# Recognition of a Leptospira KR domain protein by a minibinder

The target was a KR domain protein from Leptospira interrogans, and the sequence used may represent a single domain of it. Its binding site comprised the edge of a β-strand, whose backbone could pair with a partner strand, and the largely nonpolar surfaces of the helices on either side.

Target sequence: MKDKVAIVTGGSTGIGKAVVKEFVSKGVKVVFCGRRLEEGKKLESEIRAEGGDVYFVVCDVTSGEQVKKVVDAALEKFGRLDFGINNAGIMGLNHLLHEYPEDVWDKVVNVNLKGTWLSMKYQIPEMIKMGGGVVVNVSSISGINGVVGINPYAAAKHGVVGLTKSAALEYAKKIFESMQFVRER

Starting binder, 66 residues: MKSIEELEKLLEEEAKKNSDFEAQVLFVNPPSEKSEYTLKFSADNKKRLDLFIQFIFAAYEESKKN

Backbone model:
Amino acid sequence: MKDKVAIVTGGSTGIGKAVVKEFVSKGVKVVFCGRRLEEGKKLESEIRAEGGDVYFVVCDVTSGEQVKKVVDAALEKFGRLDFGINNAGIMGLNHLLHEYPEDVWDKVVNVNLKGTWLSMKYQIPEMIKMGGGVVVNVSSISGINGVVGINPYAAAKHGVVGLTKSAALEYAKKIFESMQFVRER
Amino acid sequence: MKSIEELEKLLEEEAKKNSDFEAQVLFVNPPSEKSEYTLKFSADNKKRLDLFIQFIFAAYEESKKN
């Protein structure tokens, strides 16, 4: 996969960082994003010092404008988009359902579910132009099971599974070919 | 490179151990009627991470065979 291009959201720490490094080790060029400039720039410099092709973008995935800028950066820096790894997320707080603070609940749903949708929204059109691609939505066991204390996280991750299944129908081979024909007009 | 089916099976066998995370894989222009997968992986288990990345690459190659 040398010279293919990936976006990794939440790529500065944890799982996202490990995915960024593994893509780079396979010759993939990576745009990664996160909310904290210093963490992202540090990782960018470390990987570049080892010969990796990476580019960091500050991004809040709840902002469609900022998510679009991440996709634009992949096109501007590396000329294509082949993989979208949607890993940005937050767990929130631990509370029983009836005690859960509404503001934290909204934040968890917006980052994990809306942020995944916005990332797909801007990534998929570029993949269509290139004749295909792969989107990976990082979920959780909380996306298929109930989990005590993190109900907005579990709800958001169940929503991500549903969103992915719906998108799978919309971008199935037969539907995809129909969309390409219409656009070429 | 291993097939998507071989890699899915290898990932399932690794997932019988405790898994850290799950991911939903969506194919844009899928190689077959099956256009999404649920996979388990781990950032701190090099073998599972490598199998996961191999699956993504195999999926991409299959998506380009049209």

All structures and binding effects described here were computed, so they are plausible estimates and not measurements.

In the starting model, the binder's first strand lay against the target's strand, with binder E22, Q24, L26 and V28 forming backbone hydrogen bonds to target S139, N137, V135 and G133, respectively. The binder's second helix covered the adjoining surface, from target A18 across F23 to F83. Each mutant was compared with the parent sequence, meaning the best design found up to that point.

## The paired strand and the helix beside it

The mutant carrying E22K and I53K was predicted to bind more weakly than the parent sequence. Besides pairing with the target strand, binder E22 had rested against target S140 and I144, while binder I53 had lain on target E22 and F23. The mutant could not be placed reliably, leaving its contacts unknown. A charge beside the phenylalanine ring may have been costly, but the effects of the two lysines could not be separated.

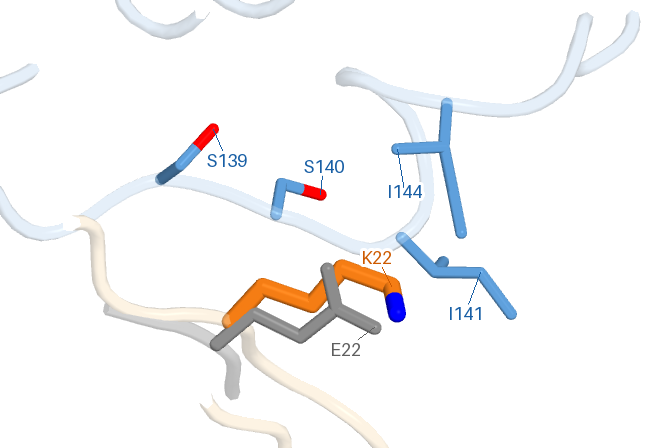
Binder substitution E22K, with the old side chain in gray, the new one in orange and target S139, S140, I141 and I144 in blue. In every panel, a dashed line is a polar contact in that particular model; the text goes by what most predictions agree on, which may be fewer bonds.

With V25W and I56D, computed binding went down sharply. Both original binder residues had touched target V136, and I56 had also reached target F23 and F83. No dependable arrangement emerged for the mutant. Burying aspartate among nonpolar groups strips water from its charge without compensation, and tryptophan may also have overfilled the space occupied by valine.

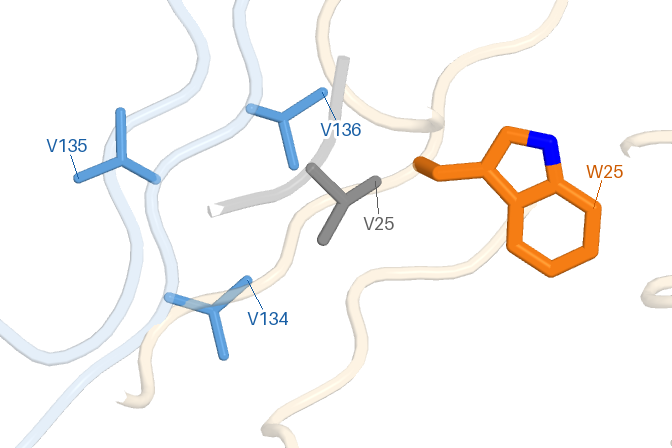
V25W near target V134, V135 and V136, with the mutant superimposed on the parent's pose.

Substitutions I56Y and A59L lowered predicted binding. Binder I56 had fitted against target F23, F83 and V136, whereas binder A59 had only grazed target V134. Both replacements added bulk to the same helical face, and the binder's position became uncertain. Crowding was a plausible cause, since a larger side chain helps only where there is room for it.

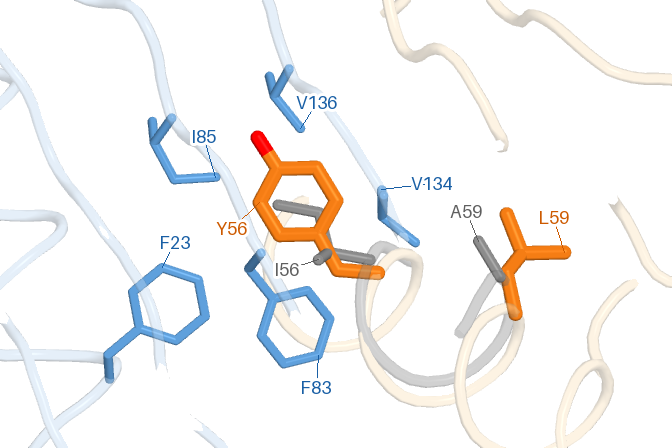
I56Y and A59L with target F23, F83, I85, V134 and V136.

Combining F27W with E36M left computed binding about the same. Binder W27, like the phenylalanine before it, scarcely met target G133. In the binder's second strand, M36 gave up the glutamate's salt bridge to target K165 but lay against that lysine, T164 and A168. Nonpolar contact may have offset the lost charge pair, or the pair may have contributed little.

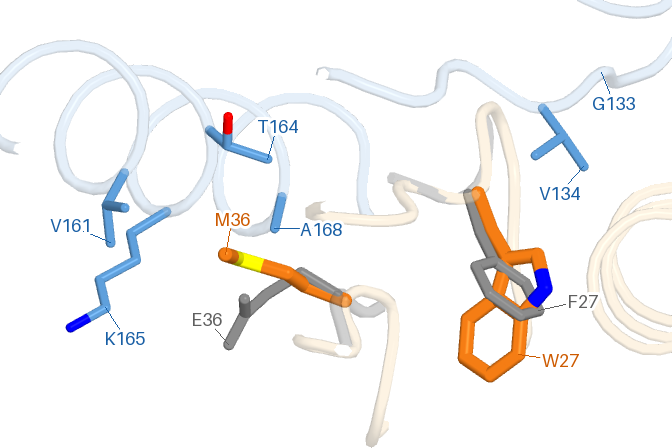
E36M and F27W with target G133, V134, V161, T164, K165 and A168.

The I53W and I56P mutant was expected to bind more weakly. The two binder isoleucines had together covered target E22, F23, F83 and V136, and no trustworthy complex was obtained without them. Proline lacks the amide hydrogen needed within a helix and may have distorted it, while tryptophan may have been too large for its site.

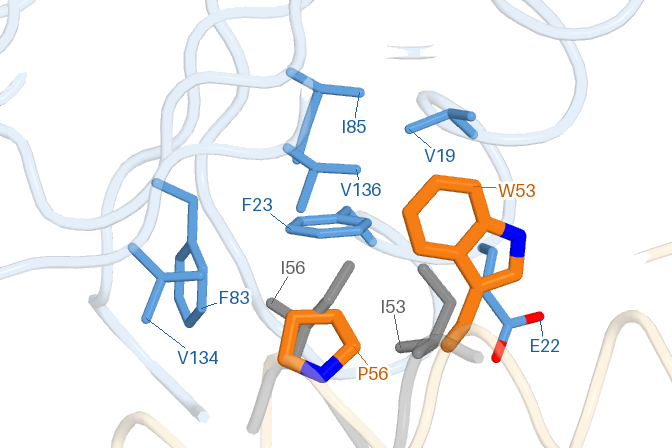
I53W and I56P among target residues including E22, F23, F83 and V136.

Q24K together with V28P made no appreciable difference to predicted binding. Binder K24 retained the backbone hydrogen bond to target N137 and contact with V161, though not with T164. Binder P28 lost the valine's backbone bond to target G133 and its packing around I124 and M127, meeting target A172 instead. This end of the paired strand thus appeared able to rearrange. The starting design remained the parent sequence.

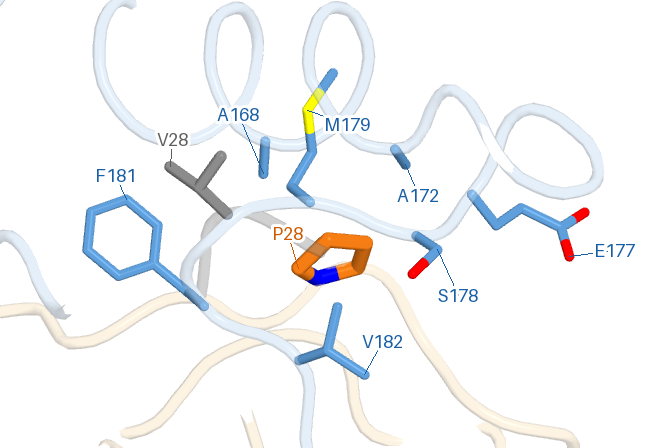
V28P near target residues including A168 and A172, with the parent binder superimposed on the mutant's pose.

## The patch around target A18 and the interface rim

The mutant with A43I and L49F was predicted to bind more tightly. In a binder loop, A43 had touched only target I15, whereas isoleucine reached A18 as well. On the binder's second helix, F49 kept the leucine's contacts with target A18 and E22 and added V19. Fuller coverage of this nonpolar patch probably outweighed the loss of a salt bridge between binder D50 and target K26. Both substitutions were carried forward in the new parent sequence.

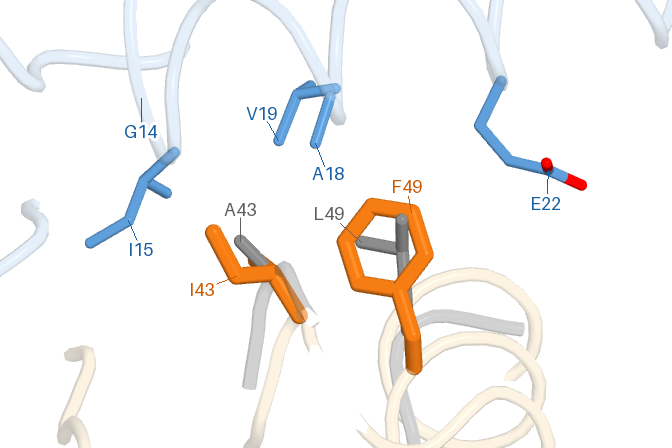
L49F and A43I with target G14, I15, A18, V19 and E22.

Computed binding held roughly steady with E36Y and K64Q. Binder Y36 lay on target T164 and A168, as the glutamate had in this parent, and also on K165. Binder Q64 removed a positive charge from the vicinity of target R80 and hydrogen-bonded to the backbone of target G132 in place of M130. Any relief of repulsion may have been balanced by the loss of a hydrogen bond from binder Y60 to target R80.

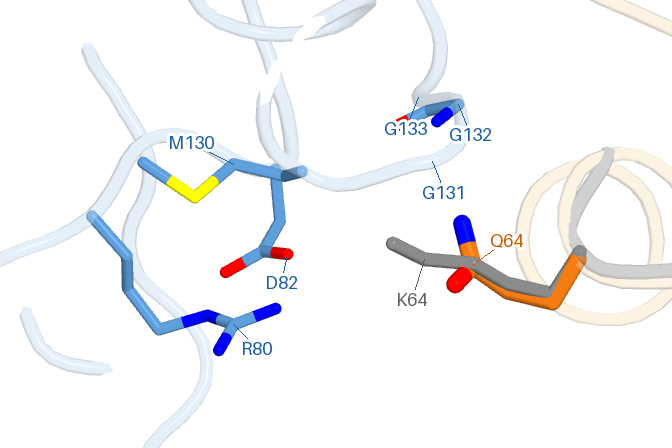
K64Q with target R80, D82 and the segment from M130 to G133.

The F21L and E22M mutant was predicted to bind about as tightly as the parent sequence, and it was not retained. Binder L21 preserved the contact with target I15. Binder M22 kept both the backbone pairing with target S139 and the packing against S140, I141 and I144, adding another hydrogen bond to S139. Neither the aromatic ring nor the negative charge seemed essential while those interactions survived.

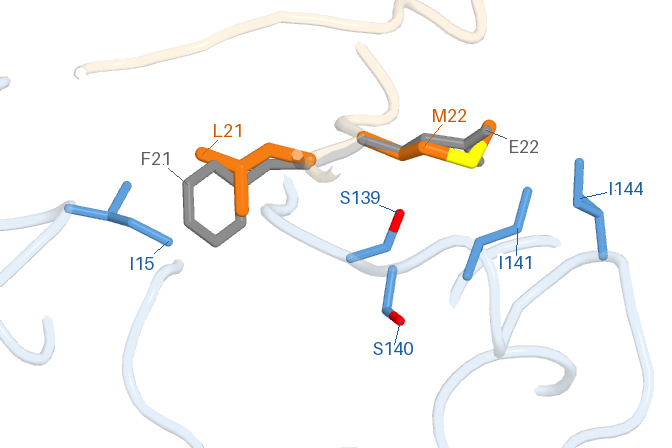
E22M and F21L with target I15, S139, S140, I141 and I144.

## The helical face over target V19, F23 and F83

I53R and F57W brought a large fall in computed binding. Binder F57 had nestled among target M1, F23, K26, V28 and F83, next to the contact of binder I53 with target E22 and F23. The mutant had no well-defined binding mode. Arginine could in principle have paired with target E22, but a charge near the aromatic cluster, an oversized indole, or both may have prevented the helix from settling.

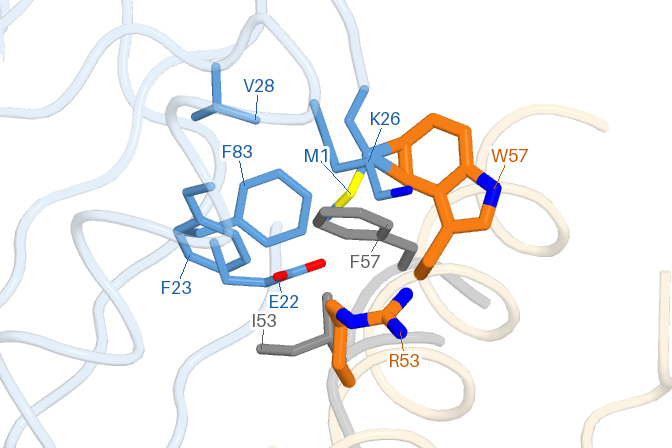
F57W and I53R with target M1, E22, F23, K26, V28 and F83.

A mutant bearing F57P and E61H was predicted to bind far more weakly. It lacked the ring that had filled the pocket beside target F23 and F83, as well as the glutamate that had touched target M1, and its placement was unreliable. Proline could have both emptied the pocket and bent the helix, although a contribution from histidine could not be excluded.

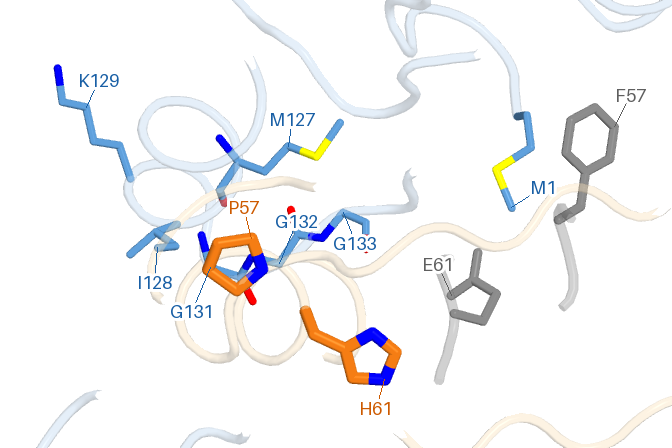
F57P and E61H with target residues including M1, M127, I128 and G133, the mutant being superimposed on the parent's pose.

After P30I and the reversion F49L, computed binding was essentially unchanged. Binder P30 had only brushed target Y171, A172 and K173, and isoleucine found no lasting contact. Binder L49 kept target A18 and E22 but lost V19, while the binder shifted and its D50 regained the salt bridge to target K26. Leucine therefore seemed adequate alongside binder I43, though the second substitution and the shift blurred that comparison. The parent sequence kept F49.

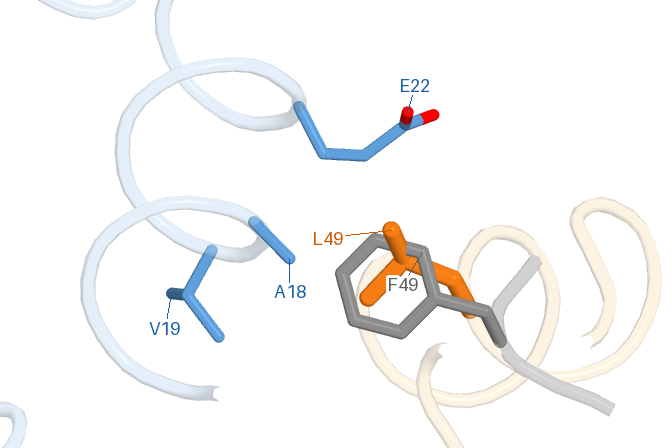
F49L with target A18, V19 and E22.

Predicted binding went down with F49W and F57M. Binder W49 reached the same target residues as the phenylalanine had, but binder M57 retained only target M1, F23 and K26, losing V28 and F83. Binder I43 also parted from target A18, and binder I53 from target F23. The pattern suggested a looser fit, whether because methionine underfilled its pocket or because tryptophan displaced its neighbors.

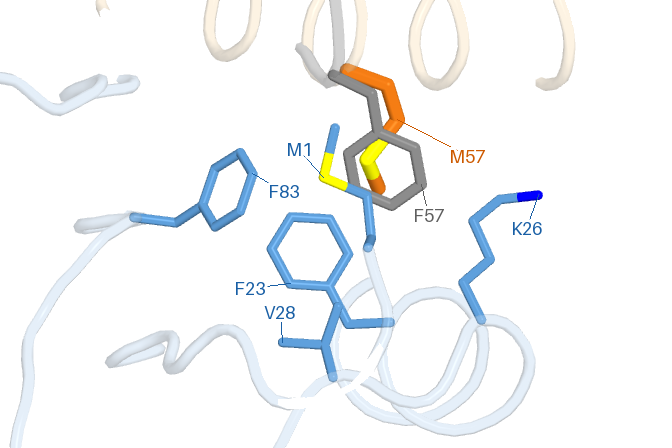
F57M with target M1, F23, K26, V28 and F83.

## The first strand and its surroundings

Pairing F27Y with I53H gave a mutant expected to bind more weakly. Binder F27 had made only glancing contact with target G133, whereas binder I53 had sat against target E22 and F23. The new contacts could not be assigned with confidence. A polar imidazole in place of a packed aliphatic group was a reasonable suspect, but tyrosine was not tested alone.

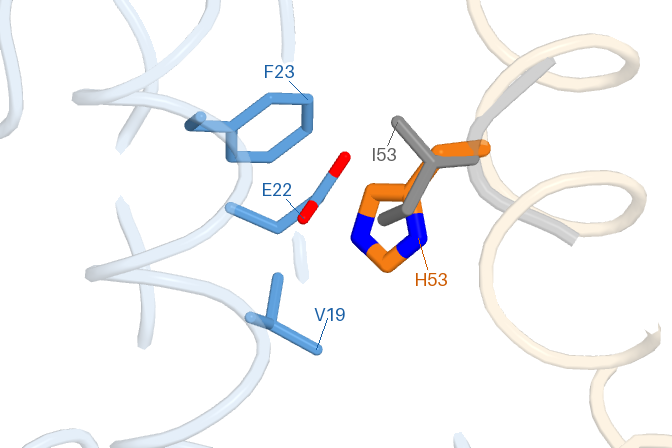
I53H with target V19, E22 and F23.

For F49M with I53K, computed binding dropped steeply. The original binder residues had spanned target A18, V19, E22 and F23, and the mutant found no convincing position on that surface. Every replacement of binder I53 had now accompanied weaker predicted binding. Although each came with a second substitution, the recurrence suggested a preference for a compact nonpolar side chain.

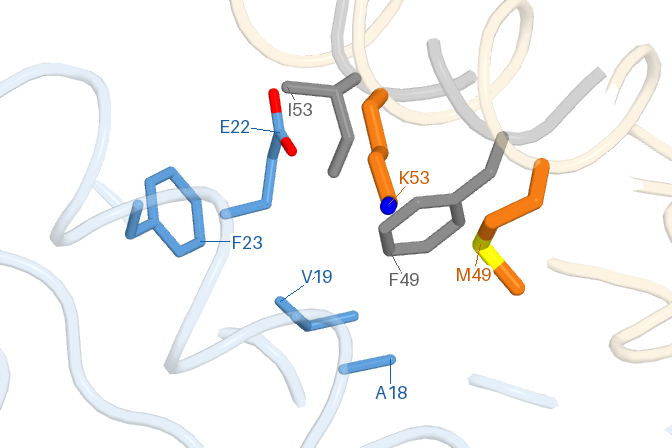
I53K and F49M with target A18, V19, E22 and F23.

The A23L and F49D mutant was modelled as binding more weakly than the parent sequence. Binder A23 had lightly skirted the target strand from V136 to S139, and binder F49 had covered target A18, V19 and E22. With the mutant's geometry unresolved, two explanations remained open. Leucine may have crowded the paired strands, or aspartate may have sacrificed nonpolar contact while being repelled by target E22.

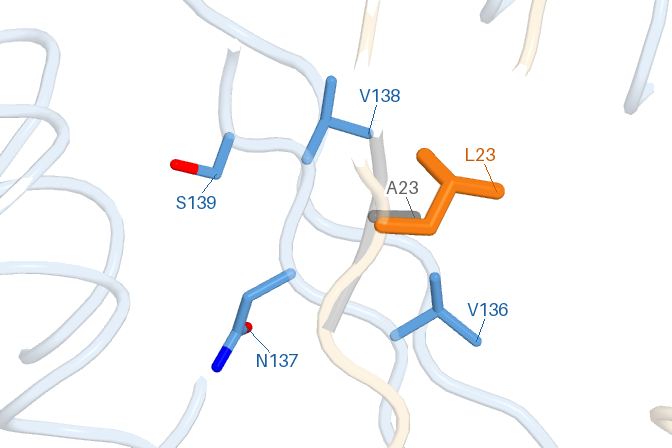
A23L with target V136, N137, V138 and S139.

With N18G and F27I, computed binding went up greatly, and both substitutions entered the parent sequence. Binder position 18, in a loop, had no persistent target contact before or after, and I27 grazed target G133 just as phenylalanine had. Elsewhere, binder F21 gained contact with target S140, and binder E22 exchanged target S140 and I141 for S142 and a hydrogen bond to the backbone of G143. These modest changes did not explain so large a gain. Glycine can ease a tight turn and isoleucine favors strands, so either might have helped the binder adopt its bound shape.

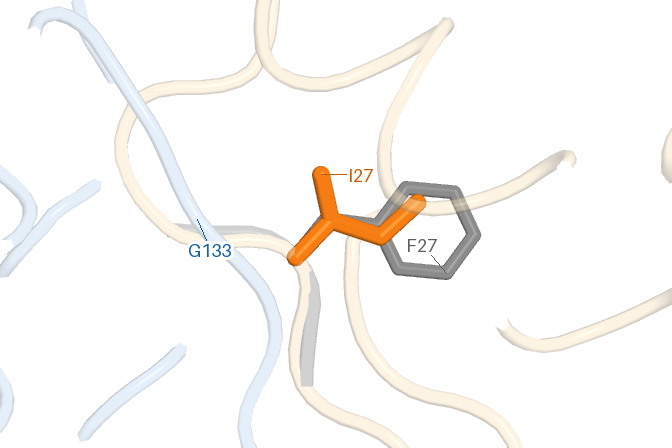
F27I beside target G133.

## The interface as a whole

The best design carried N18G, F27I, A43I and L49F. It was predicted to bind far more tightly than the starting binder, through a confidently modelled interface.

Final binder sequence: MKSIEELEKLLEEEAKKGSDFEAQVLIVNPPSEKSEYTLKFSIDNKKRFDLFIQFIFAAYEESKKN

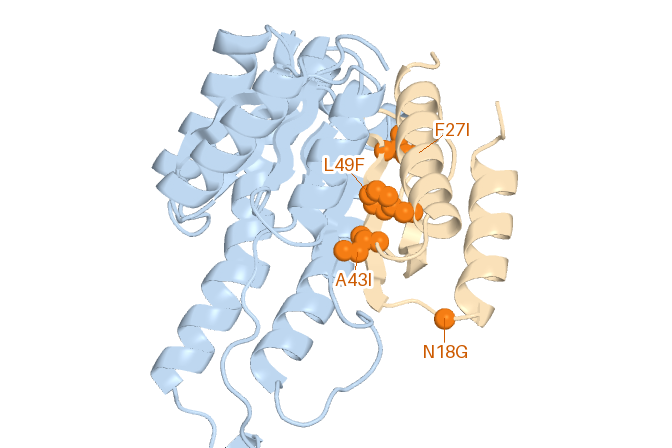
The whole final complex, with the target in pale blue, the binder in pale orange and the side chains that differ from the start as orange spheres.

The predictions favored a binder that extended the target's sheet through backbone hydrogen bonds at binder positions 22, 24, 26 and 28, with nonpolar V25 and L26 resting on target V136 and V135. Some variation was tolerated at binder positions 21, 22, 24, 28, 30, 36 and 64. Binder G18 and I27 were favored as a pair, despite having little direct contact with the target.

Beside the strand, the predictions favored closely fitted hydrophobic side chains. These were isoleucine at binder position 43 and phenylalanine or leucine at 49 for the patch around target A18, then isoleucines at binder positions 53 and 56 and phenylalanine at 57 for the surface around target F23 and F83. Binder F41, F52 and Y60 also lined the interface but were never varied. Judged from paired substitutions, the changes to avoid were charges within this nonpolar face, prolines in the second helix, bulky rings at binder positions 53 and 56, and loss of the phenylalanine at binder position 57.